Refining an antibody Fv against a DUF7344 domain-containing protein

The starting design is an antibody Fv that sits across helices, a strand and a loop of its target, a DUF7344 domain-containing protein from unclassified Halobacteriales. All structures and outcomes here are computed, and none has been checked by experiment.

Target sequence: MPGTEQTPTEAGAQSDRIPDEVVADLLAEDRCRHVLAALYAADGPVTVCDLARAVLAREHGVDPDAVDEAEAAAVRENLFQEHLPRLTPTGLVEYDSLLGSVSVGTDDERVRAAVE

Starting design: VH: DVQLQESGPSLVKPSQTLSLTCSVTGDFNEDDPWSWIRKFPGNRLEYMGYVIGDVFTIYNPSLKSRISITRDTSKNQYYLDLNSVTTEDTATYYCANEPRQYWGQGTLVTVSA VL: DIVLTQSPATLSVTPGNSVSLSCRASQSVTKRLHWYQQKSHESPRLLIKYISERVSGIPSRFSGSGSGTDFTLSINSVETEDFGMYFCQQNRGLLKTFGGGTKLEIK

Folding the sequences together gives this model.
């Protein structure tokens, strides 16, 4: 392998790609991975409540409409306390306080490939 | 329809804690952010922070050591506590639900000896 | 912190004329730039969200434009009810900030 630096091959997406080690670190955490998977599967912004149901459903391998509401509420609180604060500074996930919703921020092909 | 109203003292002495209540009537959403914003005498606006549920808060860093925003869901009330106030904290204080664009009417708090 | 700088601080205009209000961000806010109006003794009112989306009920004489760090609120044919304060606001991150405001006043 040449010792030359290589820019990511994704031309025009953004000037500063998220470092590979940051992406790997986030994807190593199971719930972060499920958050990203649920957001990539969504058709646009979702509420944190709906995201929590989707995450819990992925963790249990069931339909989101079939999840326990008390467990979904606990996941919602965990998302606000632990995962959104880790994910939003990276730009991979955005919380929009004007809408009260969560969405994909930077659409990163490494992340999409890993969770789809 | 949602209605918001701020209440609390109109005069606070320096070094005391400013405590305000936002009373909410009508239908509300557990996932909505509930914000405190203030307007200084020179017409500058400042976002103080917001709370979602009673669990997640975001505070303006300039206030982080002095501010607390909390919620009592049984009373549909949101609280602002600002410790160790100075005359520079004199402002009109608003509570807001921005997703639905509901704002309180504002309450003027003067900090004076 | 992302700083929003508004100019001019005060803008005097005769009703019927058009104006533009400037907002410059210290760093990119992507599309997360919004415009508020505040008249005397009233609470802030959202006019434009996401650079250019007029909020329901806002007259078509209000429009927003810009990208990156430079944004403009335009008012075509100012009416007497338009006088007051105008603020840009960003919510790219978890913390929101307002610009310093532009006062629109009658000439």
């Amino acid at each position: 392998m040449p010792g030359t630096e290589q820019t990511p091959t994704e031309a025009g997406a953004q000037s500063d790609r998220i470092p590979d080690e940051v992406v790997a670190d986030l994807l190593a955490e199971d719930r972060c991975r499920h958050v990203l998977a649920a957001l990539y599967a969504a058709d646009g912004p979702v509420t944190v409540c709906d995201l929590a149901r989707a995450v819990l459903a992925r963790e249990h391998g069931v339909d989101p409409d079939a999840v326990d509401e008390a467990e979904a509420a606990a996941v919602r609180e965990n998302l606000f306390q632990e995962h959104l604060p880790r994910l939003t500074p990276t730009g991979l996930v955005e919380y929009d306080s004007l809408l009260g919703s969560v969405s994909v921020g930077t659409d990163d092909e490494r992340v999409r490939a890993a969770v789809e | 329809d949602v209605q918001l109203q701020e209440s609390g003292p109109s005069l606070v002495k320096p070094s005391q804690t400013l405590s305000l209540t936002c009373s909410v009537t009508g239908d509300f959403n557990e996932d909505d952010p509930w914000s405190w914003i203030r307007k200084f005498p020179g017409n500058r606006l400042e976002y103080m922070g917001y709370v979602i549920g009673d669990v997640f808060t975001i505070y303006n860093p300039s206030l982080k050591s002095r501010i607390s925003i909390t919620r009592d869901t049984s009373k549909n009330q949101y609280y602002l506590d600002l410790n160790s106030v100075t005359t520079e904290d004199t402002a009109t204080y608003y509570c807001a639900n921005e997703p639905r664009q509901y704002w309180g009417q504002g309450t003027l708090v003067t900090v004076s000896a | 912190d992302i700083v929003l700088t508004q100019s001019p601080a005060t803008l005097s205009v005769t009703p019927g004329n058009s104006v533009s209000l400037s907002c410059r961000a210290s760093q990119s806010v992507t599309k997360r730039l919004h415009w508020y109006q505040q008249k005397s003794h009233e609470s802030p009112r959202l006019l434009i969200k996401y650079i250019s989306e007029r909020v329901s009920g806002i007259p078509s004489r209000f429009s927003g434009s810009g990208s990156g760090t430079d944004f403009t609120l335009s008012i075509n044919s100012v009416e007497t009810e338009d006088f007051g304060m105008y603020f840009c606001q960003q919510n790219r991150g978890l913390l929101k900030t307002f610009g310093g405001g532009t006062k629109l006043e009658i000439k």

Binder residues are marked HC for the heavy chain or LC for the light chain, and residues without either label belong to the target. Numbering runs sequentially along each chain and follows no antibody convention.

On the helical side of the site, HC D31 forms a salt bridge with R76, while HC I52 and HC F56 rest against F80. Along the strand, LC R32 pairs with the acidic E94 and D96, LC Y50 and LC N91 hydrogen-bond to D96, and LC L94 lies against Y95. Both chains meet the target loop from S97 to L99. Each round makes substitutions in the parent sequence, the best design so far, which is initially this one.

Round 1 combines HC I52F, LC K49G and LC L94I. Should these be made, recognition of the target is predicted to deteriorate sharply. In the parent, HC I52 touches F80 and Y95, the framework residue LC K49 touches L98, and LC L94 touches Y95. The variant cannot be placed reliably, so crowding by phenylalanine and loss of packing at glycine are only possible explanations.

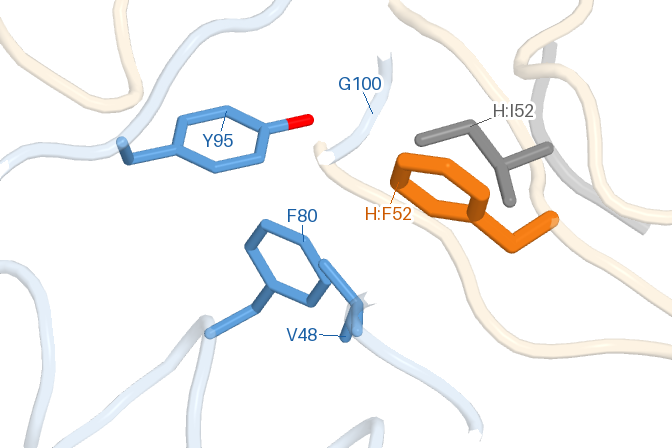
HC I52F near target F80 and Y95, with the old side chain gray, the new one orange and target residues blue. The close-ups each come from a single predicted structure, whose polar contacts are dashed; the text goes by what most predictions agree on, which may be fewer bonds.

Round 2 tries HC D31Y in CDR-H1. Judged against the parent sequence, the variant's predicted hold is neither firmer nor looser. Aspartate's salt bridge to R76 and hydrogen bond to the C49 backbone give way to a tyrosine that lies against both residues and hydrogen-bonds to R76. The trade seems even, and the parent stays.

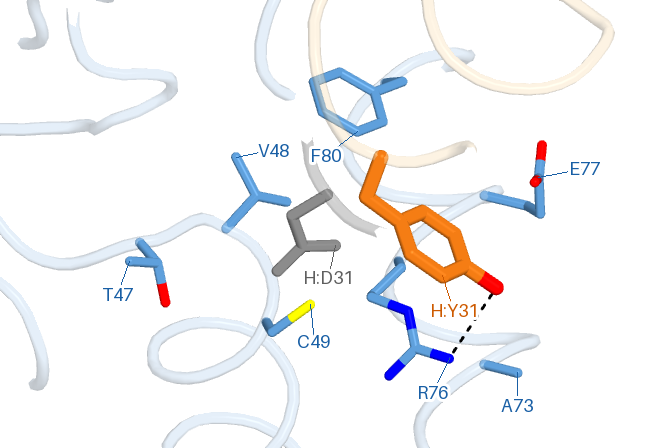
HC D31Y with target C49, R76 and their neighbours.

Round 3 makes LC R32D in CDR-L1. Carrying it, the modelled complex appears far less stable than the parent. Arginine forms salt bridges with E94 and D96, whereas aspartate would bring a negative charge to this acidic pair. No dependable binding arrangement emerges, and repulsion is the likely reason.

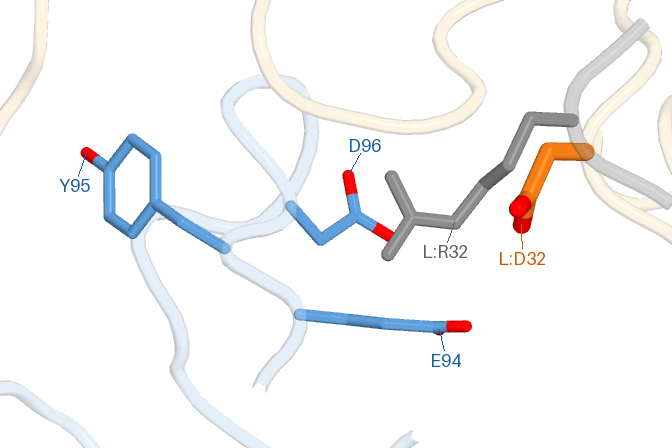
LC R32D beside target E94, Y95 and D96.

Round 4 brings together HC D31S, HC I52V and LC R32K. Following these substitutions, predicted binding is essentially unchanged. Lysine preserves the salt bridges to E94 and D96, and valine still meets F80 and Y95. Serine gives up the R76 salt bridge and only grazes the target, a loss perhaps offset by a new backbone hydrogen bond from HC D54 to E77 and by HC F56 reaching Y95. None is carried forward.

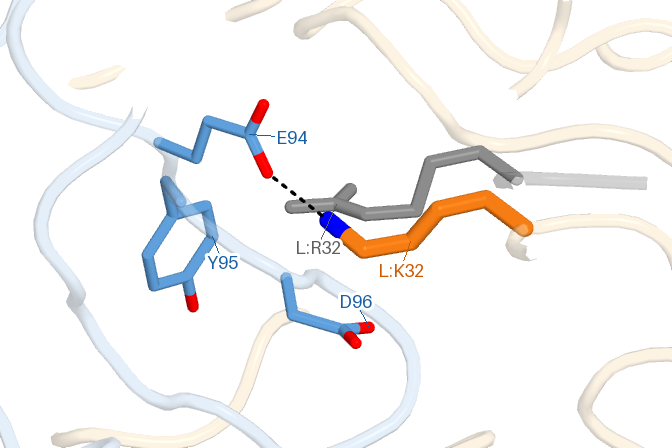
LC R32K beside target E94, Y95 and D96.

Round 5 tests HC D31H, LC K49R and LC Y50S. With these made, recognition is expected to deteriorate greatly. In the parent, HC D31 pairs with R76 and LC K49 touches L98, while LC Y50 in CDR-L2 hydrogen-bonds to D96 and covers L98 and L99. Serine could hardly replace that ring, but the variant's position is uncertain and no single substitution can be blamed.

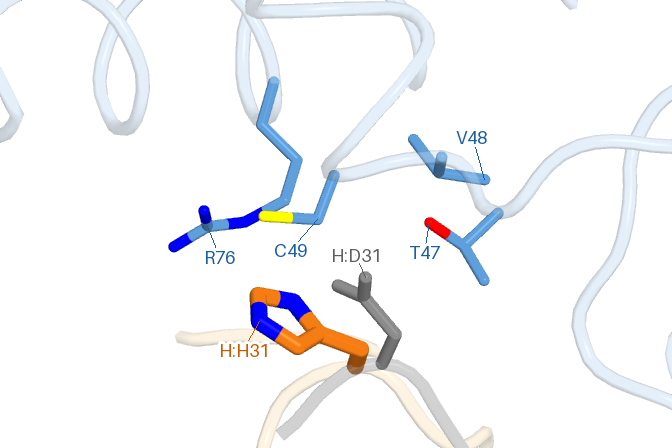
HC D31H near target C49 and R76.

Round 6 combines LC R32M, LC K49R and LC Y50G. Compared with the parent sequence, the variant's computed hold is looser. Methionine has no charge to offer E94 and D96, and glycine has no side chain to lay over L98 and L99. Either could matter, as could the bulkier arginine near L98, but there is no trustworthy model of the new contacts.

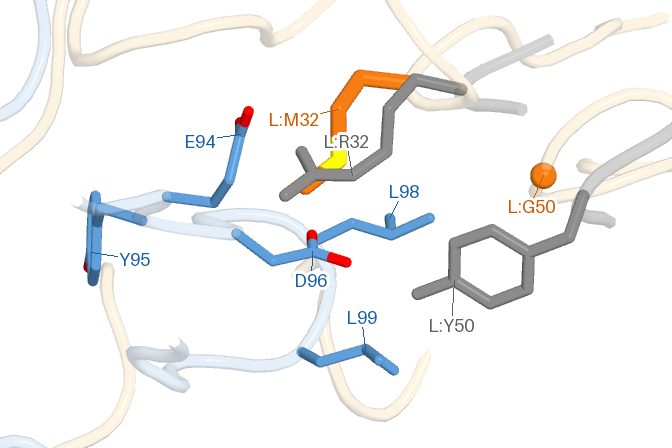
LC R32M and LC Y50G with target E94, D96, L98 and L99.

Round 7 makes LC L94V in CDR-L3. With this substitution, the predicted complex appears less stable than the parent. Leucine rests on Y95, whereas valine loses that contact and merely brushes T88. Both are hydrophobic, which suggests that the position also needs leucine's reach.

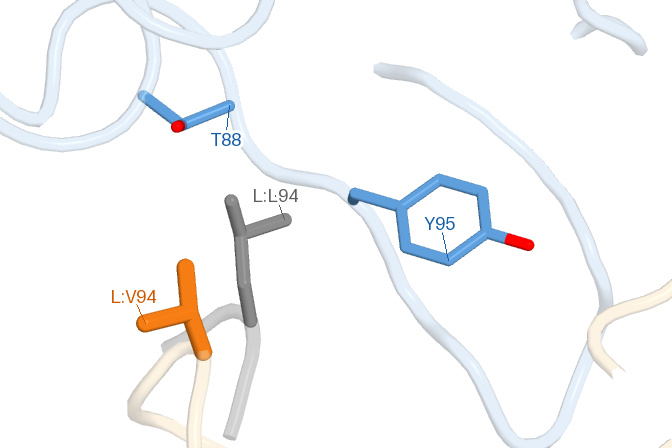
LC L94V with target T88 and Y95.

Round 8 tries HC Q101W in CDR-H3. After this change, the complex shows impaired binding in the prediction. Glutamine only skims L98, and the larger tryptophan finds no lasting contact. Elsewhere, HC D31 loses its hydrogen bond to the C49 backbone and LC K49 leaves L98, so the added bulk may disturb the fit indirectly.

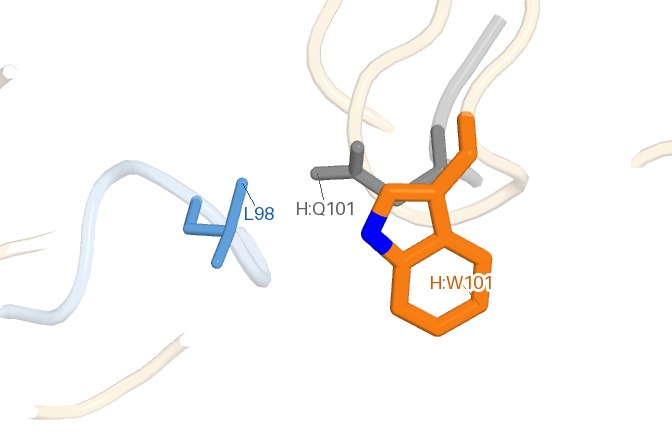
HC Q101W near target L98.

Round 9 joins HC I52L, HC F56Y and HC E98P. Should all three be made, predicted recognition deteriorates severely. The two CDR-H2 positions originally sit against F80, while HC E98 in CDR-H3 hardly reaches L98. Proline restricts the backbone and might reshape CDR-H3, but the variant has no well-defined placement, leaving the cause open.

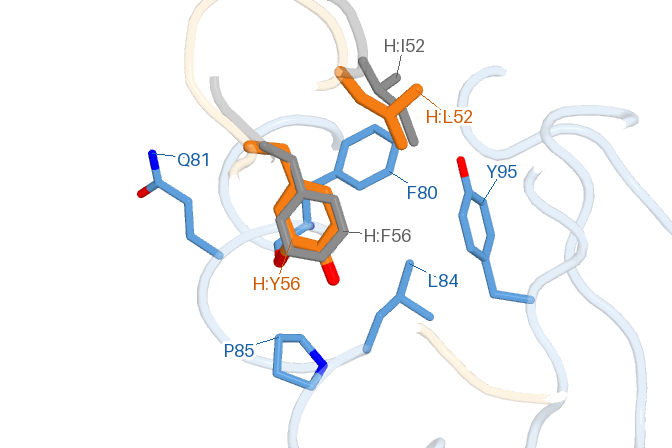
HC F56Y and HC I52L around target F80, P85 and Y95.

Round 10 introduces HC D31P, LC Y50H and LC L94R. Set against the parent sequence, the variant's modelled hold is much looser. The substitutions remove the acid facing R76, shrink the ring beside D96 and put a charge where leucine meets Y95. Their effects cannot be separated, and the new contacts cannot be assigned with confidence.

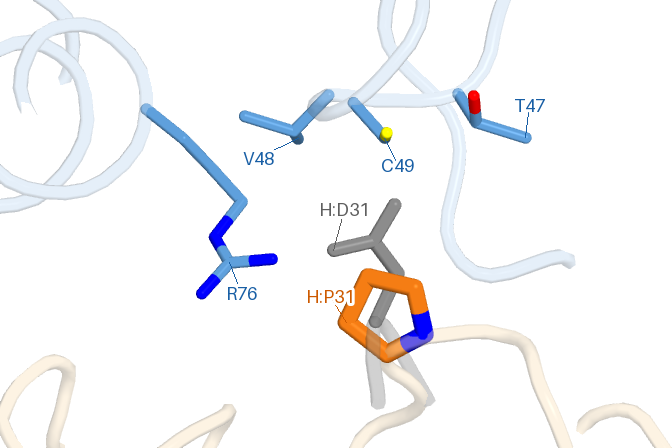
HC D31P near target C49 and R76, with the variant laid onto the parent's pose.

Round 11 makes HC P33L, HC Y50M and HC I52V. Carrying these, the computed complex appears less stable than the parent. Leucine keeps proline's contact with S97, methionine settles against Y95 where tyrosine only grazes it, and valine keeps F80 but loses Y95. HC P99 also leaves L99, while gains elsewhere include a salt bridge from HC E30 to R53. These mixed changes do not clearly explain the decline.

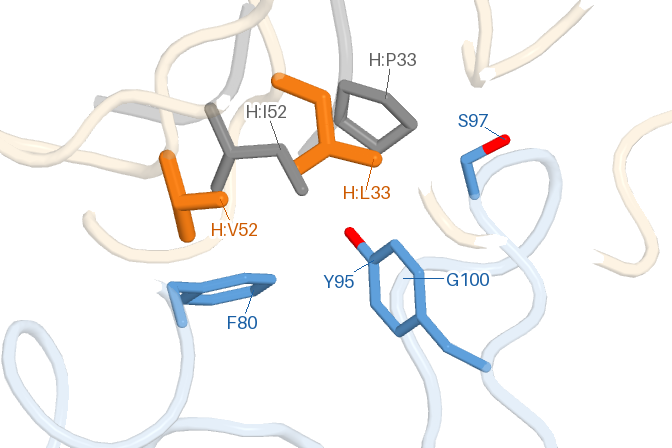
HC P33L and HC I52V with target F80, Y95, S97 and G100.

Round 12 tests HC P33K in CDR-H1. Following it, predicted binding is badly impaired. The compact proline sits against S97, and no reliable complex is found with lysine. A long, charged side chain may fit poorly against this target loop, or CDR-H1 may miss proline's rigidity.

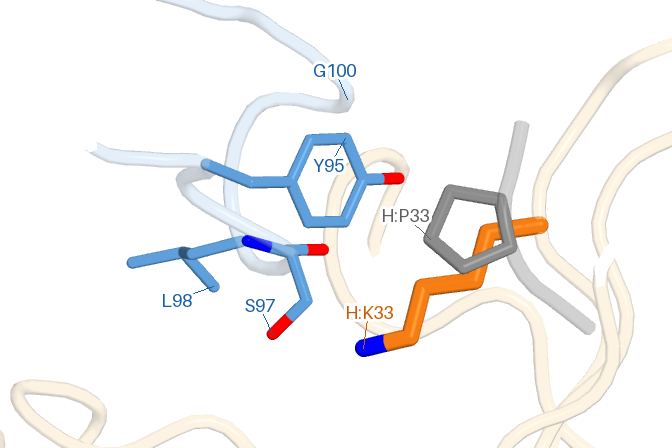
HC P33K near target S97, L98 and G100, with the variant laid onto the parent's pose.

Round 13 tries LC R32E. If it is made, recognition is predicted to deteriorate steeply. Glutamate cannot replace arginine's salt bridges to E94 and D96, and the binder's placement becomes uncertain. Two acids of different length now fare alike here, strengthening the case for charge repulsion.

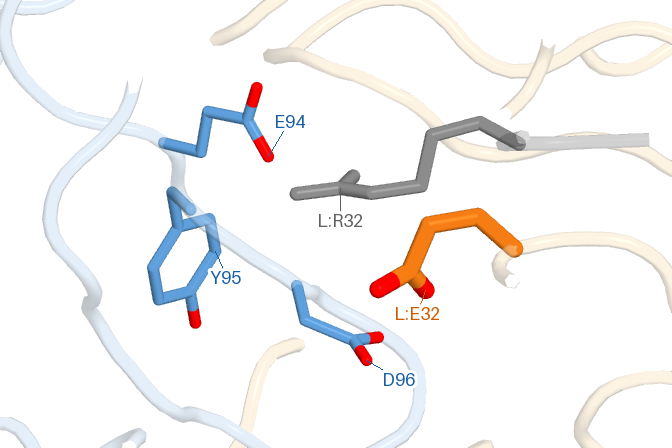
LC R32E beside target E94, Y95 and D96.

Round 14 makes LC N91S in CDR-L3. Judged against the parent sequence, the variant's predicted hold is much firmer. Serine keeps asparagine's hydrogen bond to D96, adds hydrogen bonding from its own backbone to S97, including the S97 backbone, and nestles against S97 and L98. The smaller side chain probably lets the two loops draw closer.

The binder also shifts on the target. HC P33 moves from S97 to L99, and HC I52 leaves Y95. HC D31 loses its hydrogen bond to C49 and gains a salt bridge with R53, although it now lies near the like-charged D50. This variant becomes the parent sequence.

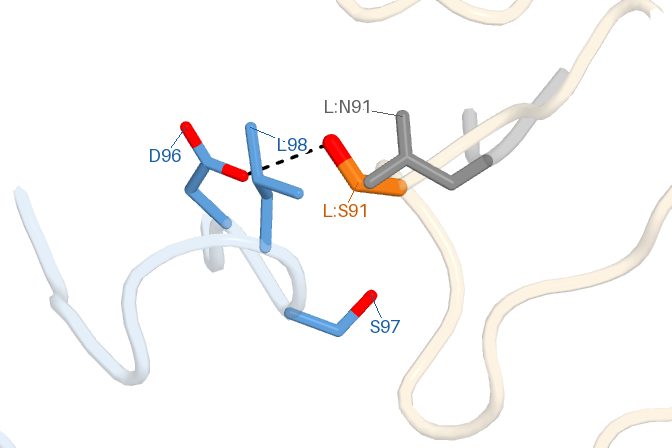
LC N91S with target D96, S97 and L98.

Round 15 tests HC E98L. With it, the modelled complex appears far less stable than the new parent. Glutamate now lies against target L98, and so does its leucine replacement, while HC I58 loses contact with F80. That hardly accounts for so large a drop. Glutamate's polar end may help organise the binder's own loops.

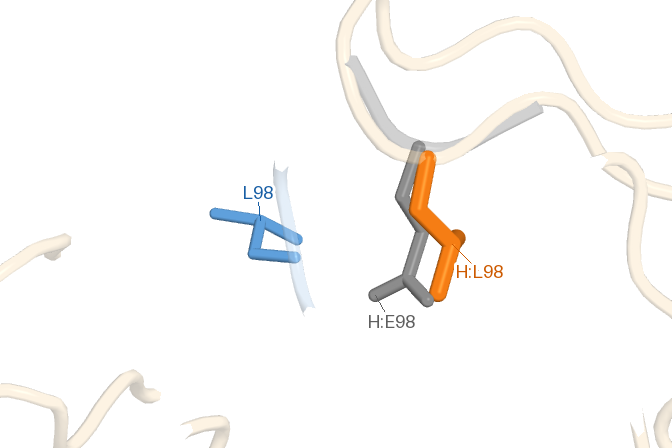
HC E98L beside target L98.

Round 16 combines HC F56Y, LC R32Y and LC R92Y. Following these substitutions, the complex shows improved predicted binding. LC Y32 replaces arginine's salt bridge to E94 with a hydrogen bond and still lies along E94 and D96, so a positive charge seems dispensable in this setting. HC Y56 keeps phenylalanine's contacts with E77 and F80, LC position 92 remains at the fringe of the interface, and HC I58 loses F80. The contacts do not reveal which substitution helps, and all three enter the parent sequence.

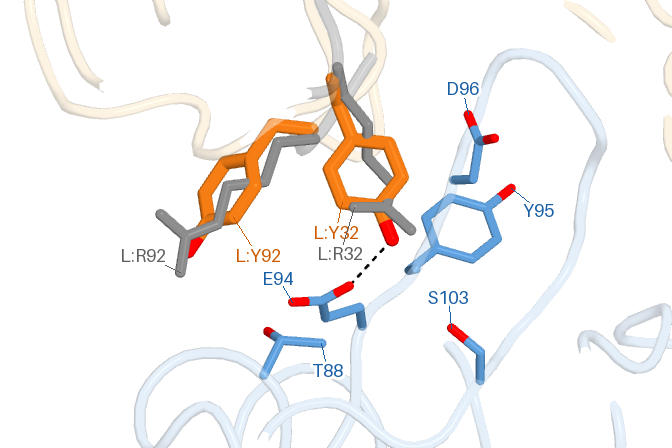
LC R32Y and LC R92Y with target T88, E94, Y95 and D96.

Round 17 introduces HC P33V, HC I52L and HC E98L. Should these be made, recognition is expected to deteriorate sharply. HC V33 largely loses proline's contact with L99 and G100, and HC L98 scarcely reaches target L98, although HC L52 keeps F80 and adds V48 and C49. A slacker fit around the target loop is a plausible cause, but the substitutions' shares are unknown.

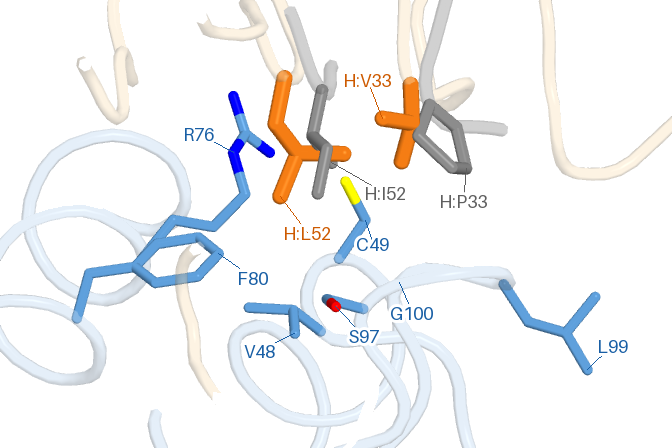
HC I52L and HC P33V with target V48, C49, F80, L99 and G100.

Round 18 makes LC S91N, restoring the starting residue. Relative to the parent sequence, the variant's predicted hold is much looser. Asparagine hydrogen-bonds to D96 and S97 but loses serine's backbone pairing with S97 and its close fit against S97 and L98. The binder shifts again, returning HC D31 to the C49 backbone and HC P33 to S97. This reversal supports the inference that a small residue here governs how the Fv sits.

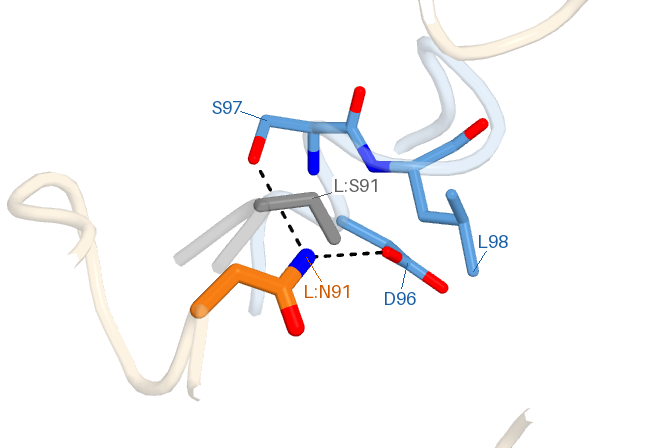
LC S91N with target D96, S97 and L98.

The best design overall comes from round 16. It carries HC F56Y, LC R32Y, LC N91S and LC R92Y, and its predicted binding is far better than that of the starting design, with a confidently modelled interface.

Final design: VH: DVQLQESGPSLVKPSQTLSLTCSVTGDFNEDDPWSWIRKFPGNRLEYMGYVIGDVYTIYNPSLKSRISITRDTSKNQYYLDLNSVTTEDTATYYCANEPRQYWGQGTLVTVSA VL: DIVLTQSPATLSVTPGNSVSLSCRASQSVTKYLHWYQQKSHESPRLLIKYISERVSGIPSRFSGSGSGTDFTLSINSVETEDFGMYFCQQSYGLLKTFGGGTKLEIK

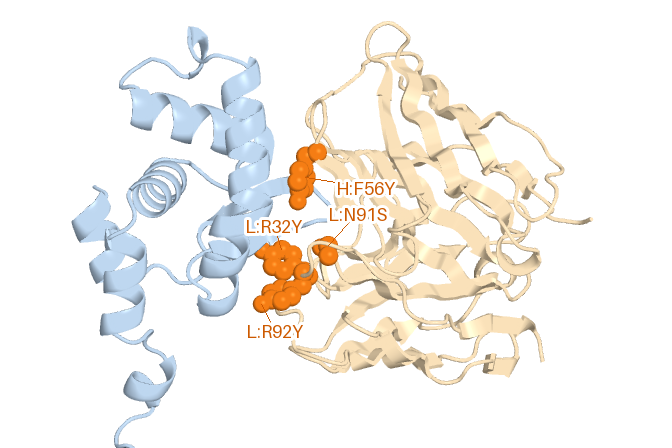
The final complex, with the target pale blue, the binder pale orange and side chains that differ from the start as orange spheres.

The predictions favor, above all, a binder that fits closely around the target stretch from E94 to G100. They prefer a small serine at LC 91, which hydrogen-bonds to D96 while its backbone pairs with S97, flanked by further hydrogen bonds to S97 from LC G93 and LC K96. The acidic E94 and D96 suit hydrogen-bond donors: tyrosine at LC 50, and tyrosine or, in the earlier arrangement, arginine or lysine at LC 32. Around the target loop, the favored design keeps proline at HC 33 and glutamate at HC 98, alongside HC P99 and LC H34.

Target F80 and Y95 call for hydrophobic or aromatic partners with enough reach, supplied by LC L94, HC I52 and HC Y56, with HC Y50 hydrogen-bonding to Y95. HC 31 appears more forgiving, at least in the starting arrangement. The predictions argue against an acid at LC 32, asparagine at LC 91, the shorter valine at LC 94, lysine at HC 33, leucine at HC 98 and tryptophan at HC 101.